Interviewer: A lone lysine sits among acidic and hydrophobic neighbours at this site on the YolD-like protein from Campylobacter.

The target sequence is: MNKDRAKIFSSFNPLSTLEKALKAQEREKSEKLDLDESKIEENLNKISKLKPADKVKITYYDGQGYVSIEGLVSNVNLMDKSLTVVKTRVKFDDIYAVEVGL

The starting nanobody is: EVQLVESGGGVVQPGRSLRLSCAASGFTLSDYAMSWVRQAPGKGLEWIGDILRLGFLIYNPSLKSLVTISRDDSTNTLYLQMNSLRAEDTAIYYCAKGKPRSLSEPDLWGKGTLVTVSS

Folding the sequences together gives this model.
Amino acid sequence: MNKDRAKIFSSFNPLSTLEKALKAQEREKSEKLDLDESKIEENLNKISKLKPADKVKITYYDGQGYVSIEGLVSNVNLMDKSLTVVKTRVKFDDIYAVEVGL
Amino acid sequence: EVQLVESGGGVVQPGRSLRLSCAASGFTLSDYAMSWVRQAPGKGLEWIGDILRLGFLIYNPSLKSLVTISRDDSTNTLYLQMNSLRAEDTAIYYCAKGKPRSLSEPDLWGKGTLVTVSS
């Protein structure tokens, strides 16, 4: 019983407004960052040294924003330009950061 | 007009070296990731390697010791140096331009230059 009550008074459907306010907690789409070239080079240098079963944490753009996952490398595909961590396949273009060795 | 033109192919004896060129027009090579790719007769495409905007190199591990990619920004030309050529290196060699700020699939390909390694 706080801020939402004041807003709802300006709306025509208070109950529907509360339900929409709760659903507006859905994740806002954020823009994909353009990395500078030195960061891209740093990430690729780390990725090129990875092998299956190495432990990593990667931060990547999933289409809505940046998320992180930790786990074992399943595959490094330099031709496809993708890294798979556990069951998640991520394109190099979407990777913000790579942390090796956890 | 934006294009890539490969040259330097031909018939070469096994054990020799060969340098291929890829001349770019209509864009600046160093603004994009650039790739060399080859296709042997009756086979699929084989990625050779990439050179990124600042010169970072990524090679196919199977070819890393046999090839060198370089770029001359003053002539807007990409090079592929191949050493100790073998019959299995017979292929059409392509250069390719990446999309802006992307390592993914190329958006421009040259017509290729044929290299035949034959005694």
């Amino acid at each position: 019983m706080n801020k939402d009550r004041a807003k709802i008074f300006s709306s025509f459907n208070p109950l529907s407004t509360l339900e929409k306010a709760l659903k507006a907690q859905e994740r806002e789409k954020s823009e994909k960052l353009d990395l500078d070239e030195s960061k891209i080079e740093e990430n690729l240098n780390k990725i090129s040294k990875l092998k299956p079963a190495d432990k990593v944490k990667i931060t990547y753009y999933d289409g809505q924003g940046y998320v992180s996952i930790e786990g074992l490398v399943s595959n490094v595909n330099l031709m496809d330009k993708s890294l798979t961590v556990v069951k998640t396949r991520v394109k190099f273009d979407d990777i913000y950061a790579v942390e090796v060795g956890l | 007009e934006v294009q890539l033109v490969e040259s330097g192919g031909g018939v070469v004896q096994p054990g020799r070296s060969l340098r291929l060129s890829c001349a770019a027009s209509g864009f600046t090579l160093s603004d994009y990731a650039m790739s060399w790719v080859r296709q042997a007769p009756g086979k699929g495409l084989e990625w050779i390697g990439d050179i990124l905007r600042l010169g970072f190199l990524i090679y196919n591990p199977s070819l890393k010791s046999l090839v060198t990619i370089s770029r001359d920004d003053s002539t807007n030309t990409l090079y592929l140096q191949m050493n100790s050529l073998r019959a299995e290196d017979t292929a059409i060699y392509y250069c390719a331009k990446g999309k802006p700020r992307s390592l993914s699939e190329p958006d421009l390909w040259g017509k290729g230059t044929l290299v035949t390694v034959s005694s």

How do they meet?

Designer: Numbering each chain sequentially, without an antibody scheme, that lysine is target K81, and it pairs with binder D50. The binder's CDR2 also lies along the target helix around E41, its framework covers L78 and M79, and its CDR3 reaches D34, F92 and D93. All structures and binding effects here come from computational prediction, not laboratory measurement.

Interviewer: The first trial is D50S, in CDR2. What happens?

Designer: Predicted affinity decreases sharply. Serine is short and neutral, so it cannot replace the aspartate's salt bridge to target K81. That loss is the likely cause, though the variant has no reliable placement on the target.

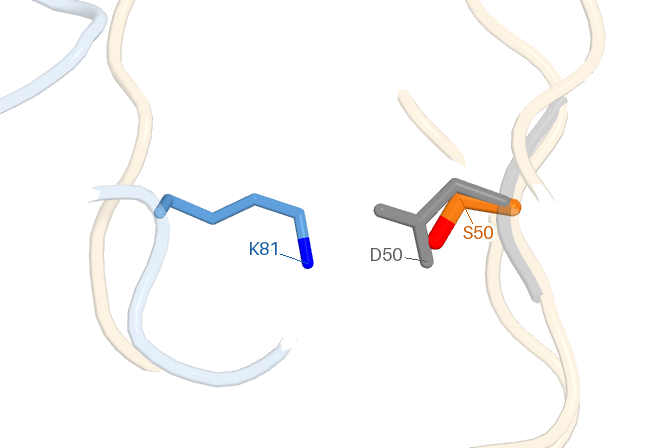
D50S is overlaid on the earlier pose near target K81, with the old side chain gray, the new orange and target residues blue. Dashes in these pictures mark polar contacts in a single prediction; the discussion ignores those that don't recur across predictions.

Interviewer: What about L54F, in the same loop?

Designer: Predicted binding is about the same, so the start remains the current lead. Leucine rests against target E37, while phenylalanine also reaches I40 and E41. Binder R53 stops packing against E37, however, so gains and losses may cancel.

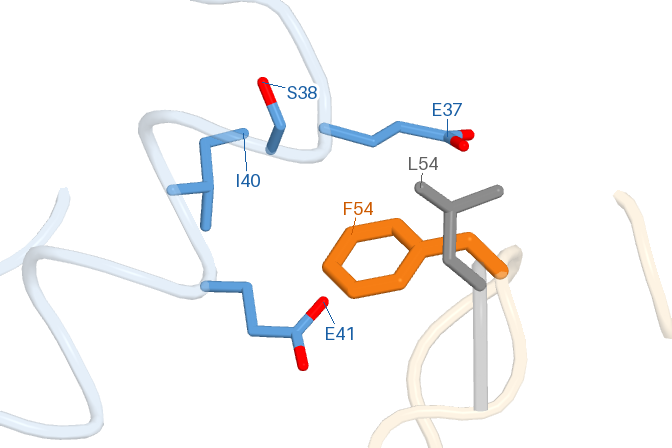
L54F is shown with target E37, S38, I40 and E41.

Interviewer: And F56W in CDR2 with L103N in CDR3?

Designer: Predicted binding is much weaker, with no dependable pose. Binder F56 originally lies against target E41, L44 and N45, and L103 against L44, K81 and F92. A bulkier ring or a polar amide could disturb that packing, but their effects cannot be separated.

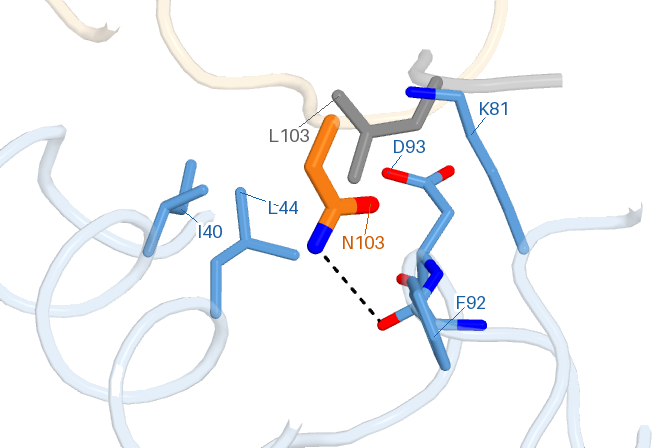
L103N is shown with target I40, L44, K81, F92 and D93.

Interviewer: How do R101A and S102I fare together in CDR3?

Designer: Predicted affinity decreases. Alanine cannot keep the arginine's salt bridge to target D34, and isoleucine replaces a serine that hydrogen bonds to D93. Either polar contact could matter, and the new arrangement is uncertain.

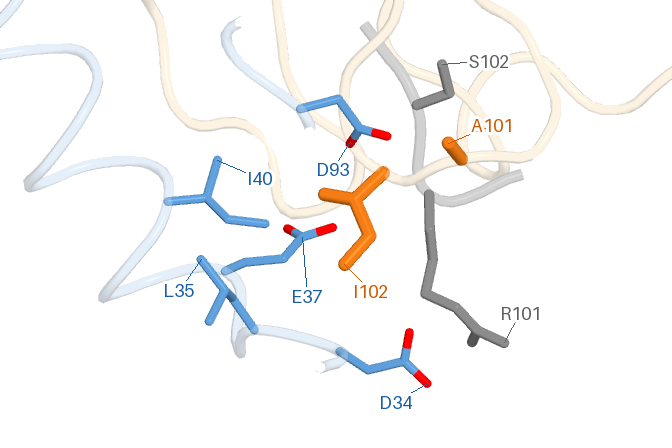
R101A and S102I appear with target D34, E37 and D93.

Interviewer: What does D50A with F56Y do?

Designer: It makes predicted binding far weaker, and no trustworthy pose emerges. The charge facing target K81 disappears again, which could suffice, so the hydroxyl added to binder position 56 cannot be judged separately.

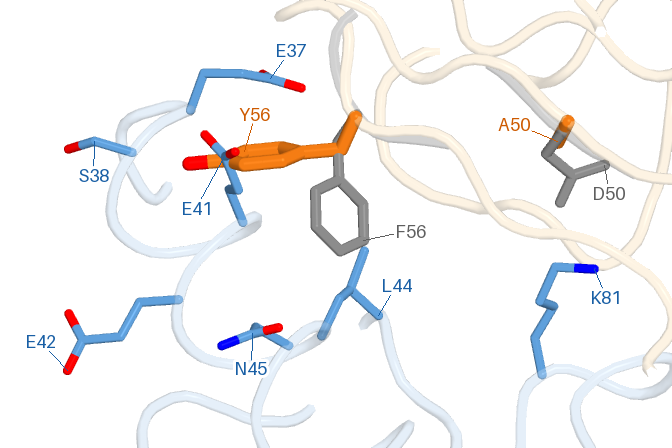
F56Y and D50A are overlaid on the earlier pose near target E41, L44, N45 and K81.

Interviewer: And R53N with F56I, both in CDR2?

Designer: Predicted affinity decreases greatly. Asparagine lacks the charge that pairs with target E37, and isoleucine lacks the flat ring that lies along the helix. Without a settled pose, either remains a possible cause.

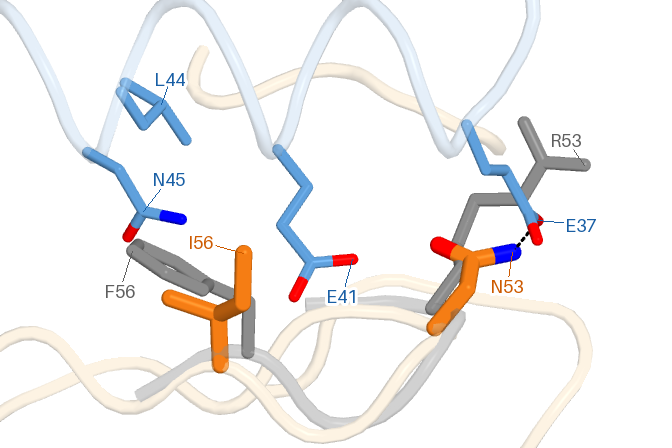
F56I and R53N appear with target E37, E41, L44 and N45.

Interviewer: What about R53G with L103R?

Designer: Predicted affinity is essentially unchanged, and neither mutation is kept. Glycine trades the salt bridge for backbone hydrogen bonds to target E37 and E41. Arginine loses the leucine's packing but retains its backbone bond to D93. Binder L52 and F56 gain contacts with E41, which may compensate.

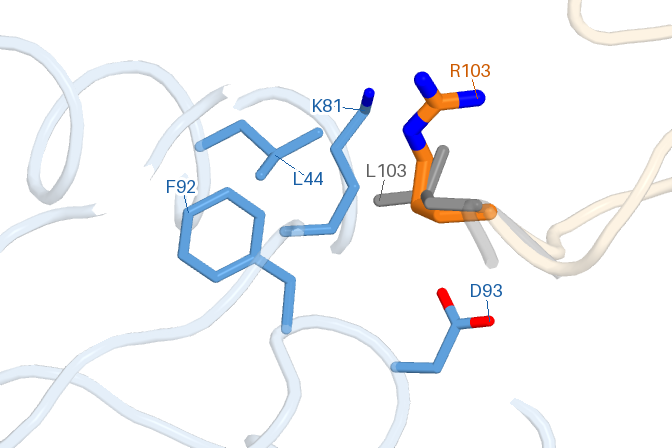
L103R is shown with target L44, K81, F92 and D93.

Interviewer: And L54P with L103Y?

Designer: Predicted binding is weaker. Proline may distort the loop beside target E37, or tyrosine may crowd the leucine's place near L44 and F92. The pose is too uncertain to tell.

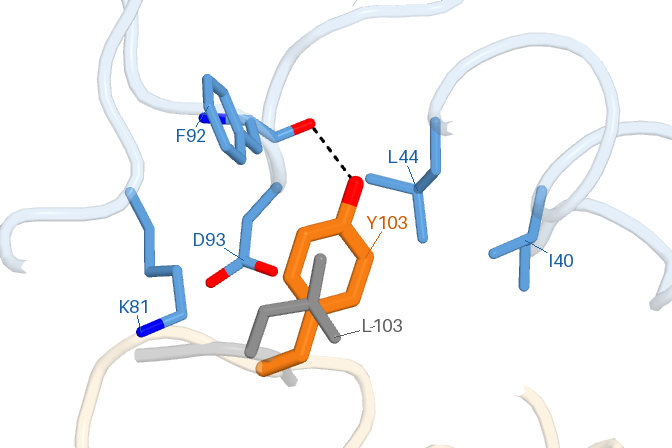
L103Y is shown with target I40, L44, K81, F92 and D93.

Interviewer: What does I58L do in CDR2?

Designer: Predicted affinity increases, and this variant becomes the current lead. Isoleucine sits against target L78, whereas leucine brushes L44, S48, L78 and K81. Target E41 also gains packing from binder L52 and a backbone hydrogen bond from F56. Moving the side chain's branch point may let the loop settle better.

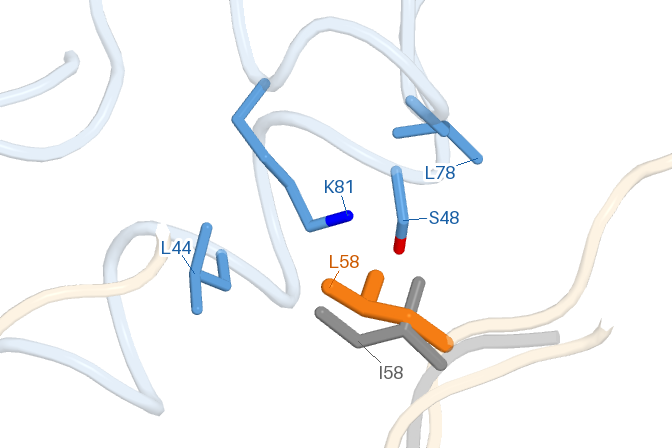
I58L is shown with target L44, S48, L78 and K81.

Interviewer: On that background, what about F56I alone?

Designer: Predicted binding is far weaker. Phenylalanine spans target E41, L44 and N45, while the isoleucine variant has no convincing placement. Both are hydrophobic, so the ring's shape and reach probably matter.

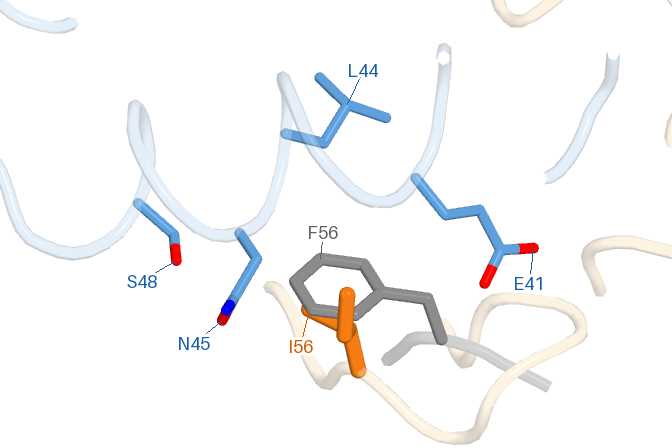
F56I is shown with target E41, L44, N45 and S48.

Interviewer: And R101G with S104T, in CDR3?

Designer: Predicted affinity decreases. Glycine gives up the salt bridge to target D34 and only grazes D93. Threonine keeps the serine's hydrogen bond to D93 and adds packing against K81. Losing arginine seems the likelier cost, but this trial does not isolate it.

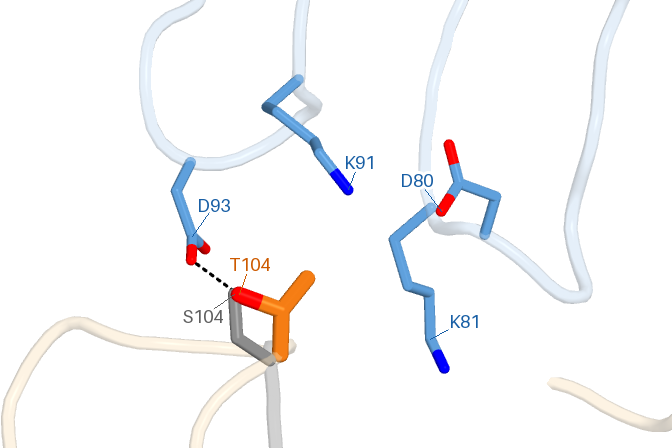
S104T is shown with target D80, K81, K91 and D93.

Interviewer: How does L54D turn out?

Designer: It gives weaker predicted binding. In the current lead, leucine contacts target E37, S38 and E41. Aspartate puts a negative charge near both glutamates, suggesting repulsion, and E41 loses its packing with binder L52 and its backbone bond with F56.

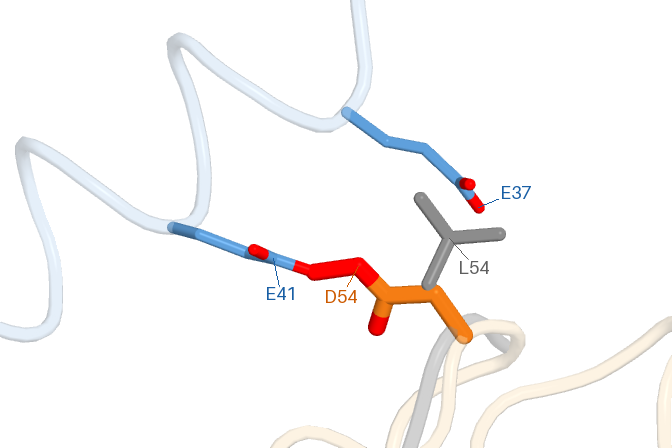
L54D appears beside target E37 and E41, with the old binder overlaid on the new pose.

Interviewer: What about L52Y, also in CDR2?

Designer: Predicted affinity increases greatly, so L52Y joins I58L in the current lead. Leucine touches target E41, while tyrosine extends to L44 too, and binder L103 gains contact with I40. The broad ring plausibly covers the helix more fully.

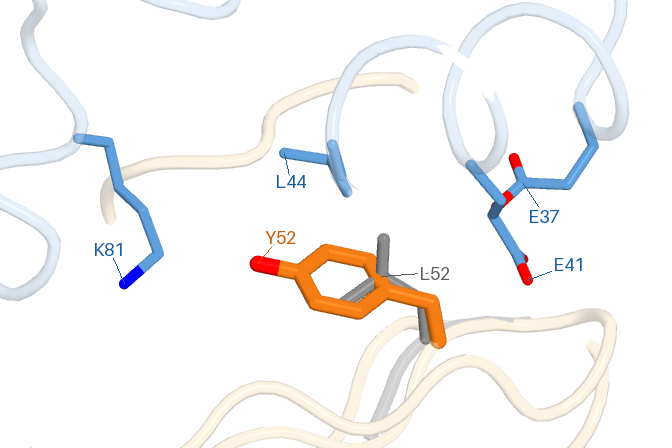
L52Y is shown with target E37, E41, L44 and K81.

Interviewer: And G98R, in CDR3?

Designer: Predicted binding stays about level, and the mutation is not kept. Glycine has no consistent target contact, and arginine brings a positive charge near target K81. The contacts do not explain why that is tolerated.

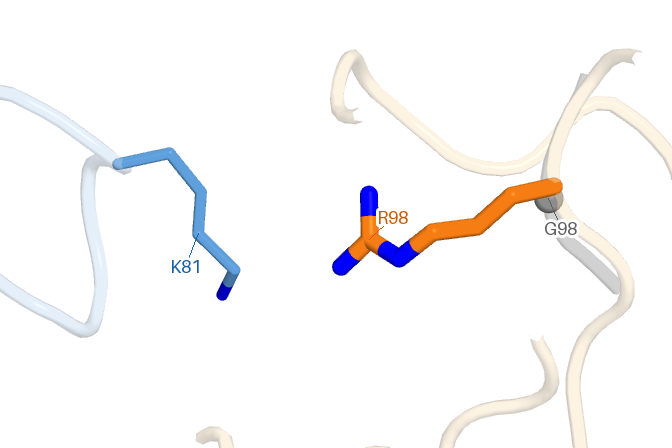
G98R is shown with target K81.

Interviewer: What comes of D50W with S104R?

Designer: A large decrease in predicted affinity. Tryptophan lies against target K81 but cannot balance its charge. Arginine replaces the serine's hydrogen bond to D93 with glancing contacts to K81 and D93. A new backbone bond from binder L103 to K81 apparently cannot compensate.

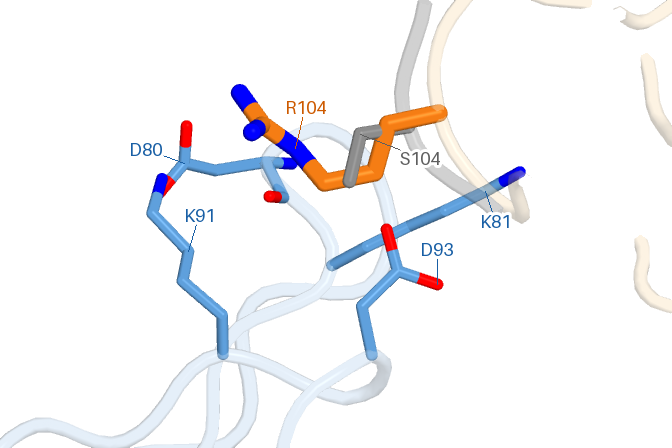
S104R is shown with target D80, K81, K91 and D93.

Interviewer: And S104T with P106Y, both in CDR3?

Designer: Predicted binding is stronger, and both enter the current lead. Position 104 exchanges its hydrogen bond to target D93 for packing against K81, while position 106 has no lasting target contact before or after. Binder S102 also loses its bond to D93, and L103 its contact with I40. These contacts do not readily explain the gain, and neither mutation can take sole credit.

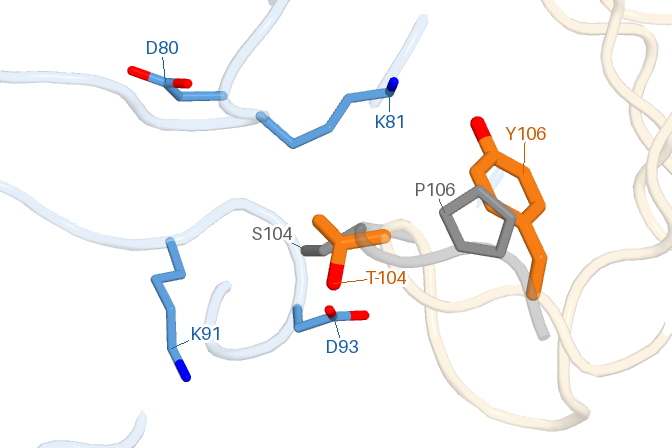
S104T and P106Y appear with target D80, K81, K91 and D93.

Interviewer: What does L103W do?

Designer: Predicted affinity decreases steeply. Leucine packs against target F92 and D93, with a backbone bond to D93. Tryptophan additionally reaches I40 and L44 and still hydrogen bonds to D93, so the contacts alone do not explain the loss. Its bulk may strain the fit.

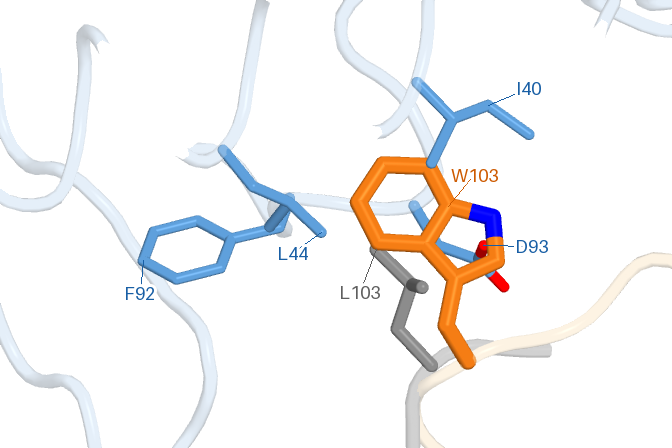
L103W is shown with target I40, L44, F92 and D93.

Interviewer: Which design ranks highest overall?

Designer: The one carrying L52Y, I58L, S104T and P106Y, whose predicted binding is far stronger than the start's, with a confidently modelled interface.

Its sequence is: EVQLVESGGGVVQPGRSLRLSCAASGFTLSDYAMSWVRQAPGKGLEWIGDIYRLGFLLYNPSLKSLVTISRDDSTNTLYLQMNSLRAEDTAIYYCAKGKPRSLTEYDLWGKGTLVTVSS

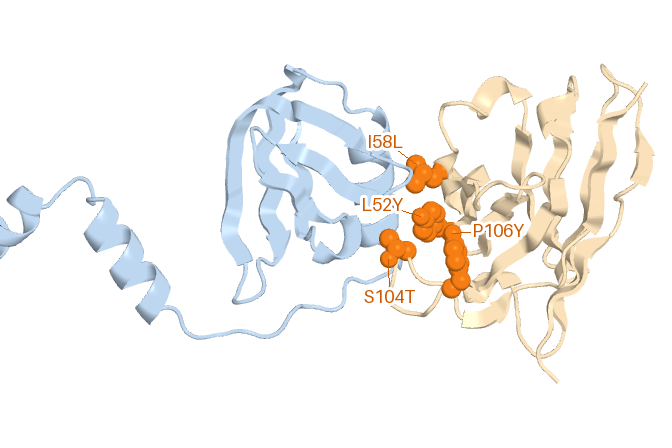
The final complex shows the target in pale blue and the binder in pale orange, with the mutated side chains as orange spheres.

Interviewer: So what does this target want from a binder?

Designer: The predictions favor aspartate at binder position 50 to pair with target K81, and aromatic Y52 and F56 against the helix at E41 and L44. Leucine is preferred to isoleucine at 58, beside framework W47, N60 and P61, which cover target L78 and M79. Binder R53 pairs with E37, though it is replaceable in one combination.

In CDR3, they favor keeping R101 near target D34 and L103 against F92, with its backbone bonded to D93, and taking T104 and Y106 as a pair. Arginine at 103 is tolerated alongside R53G, so that position need not always be hydrophobic.

They argue against removing the charge at 50, putting an acid at 54, replacing the ring at 56 with isoleucine, or placing tryptophan at 103. Matching charge and shape appears to matter more than simply adding contacts.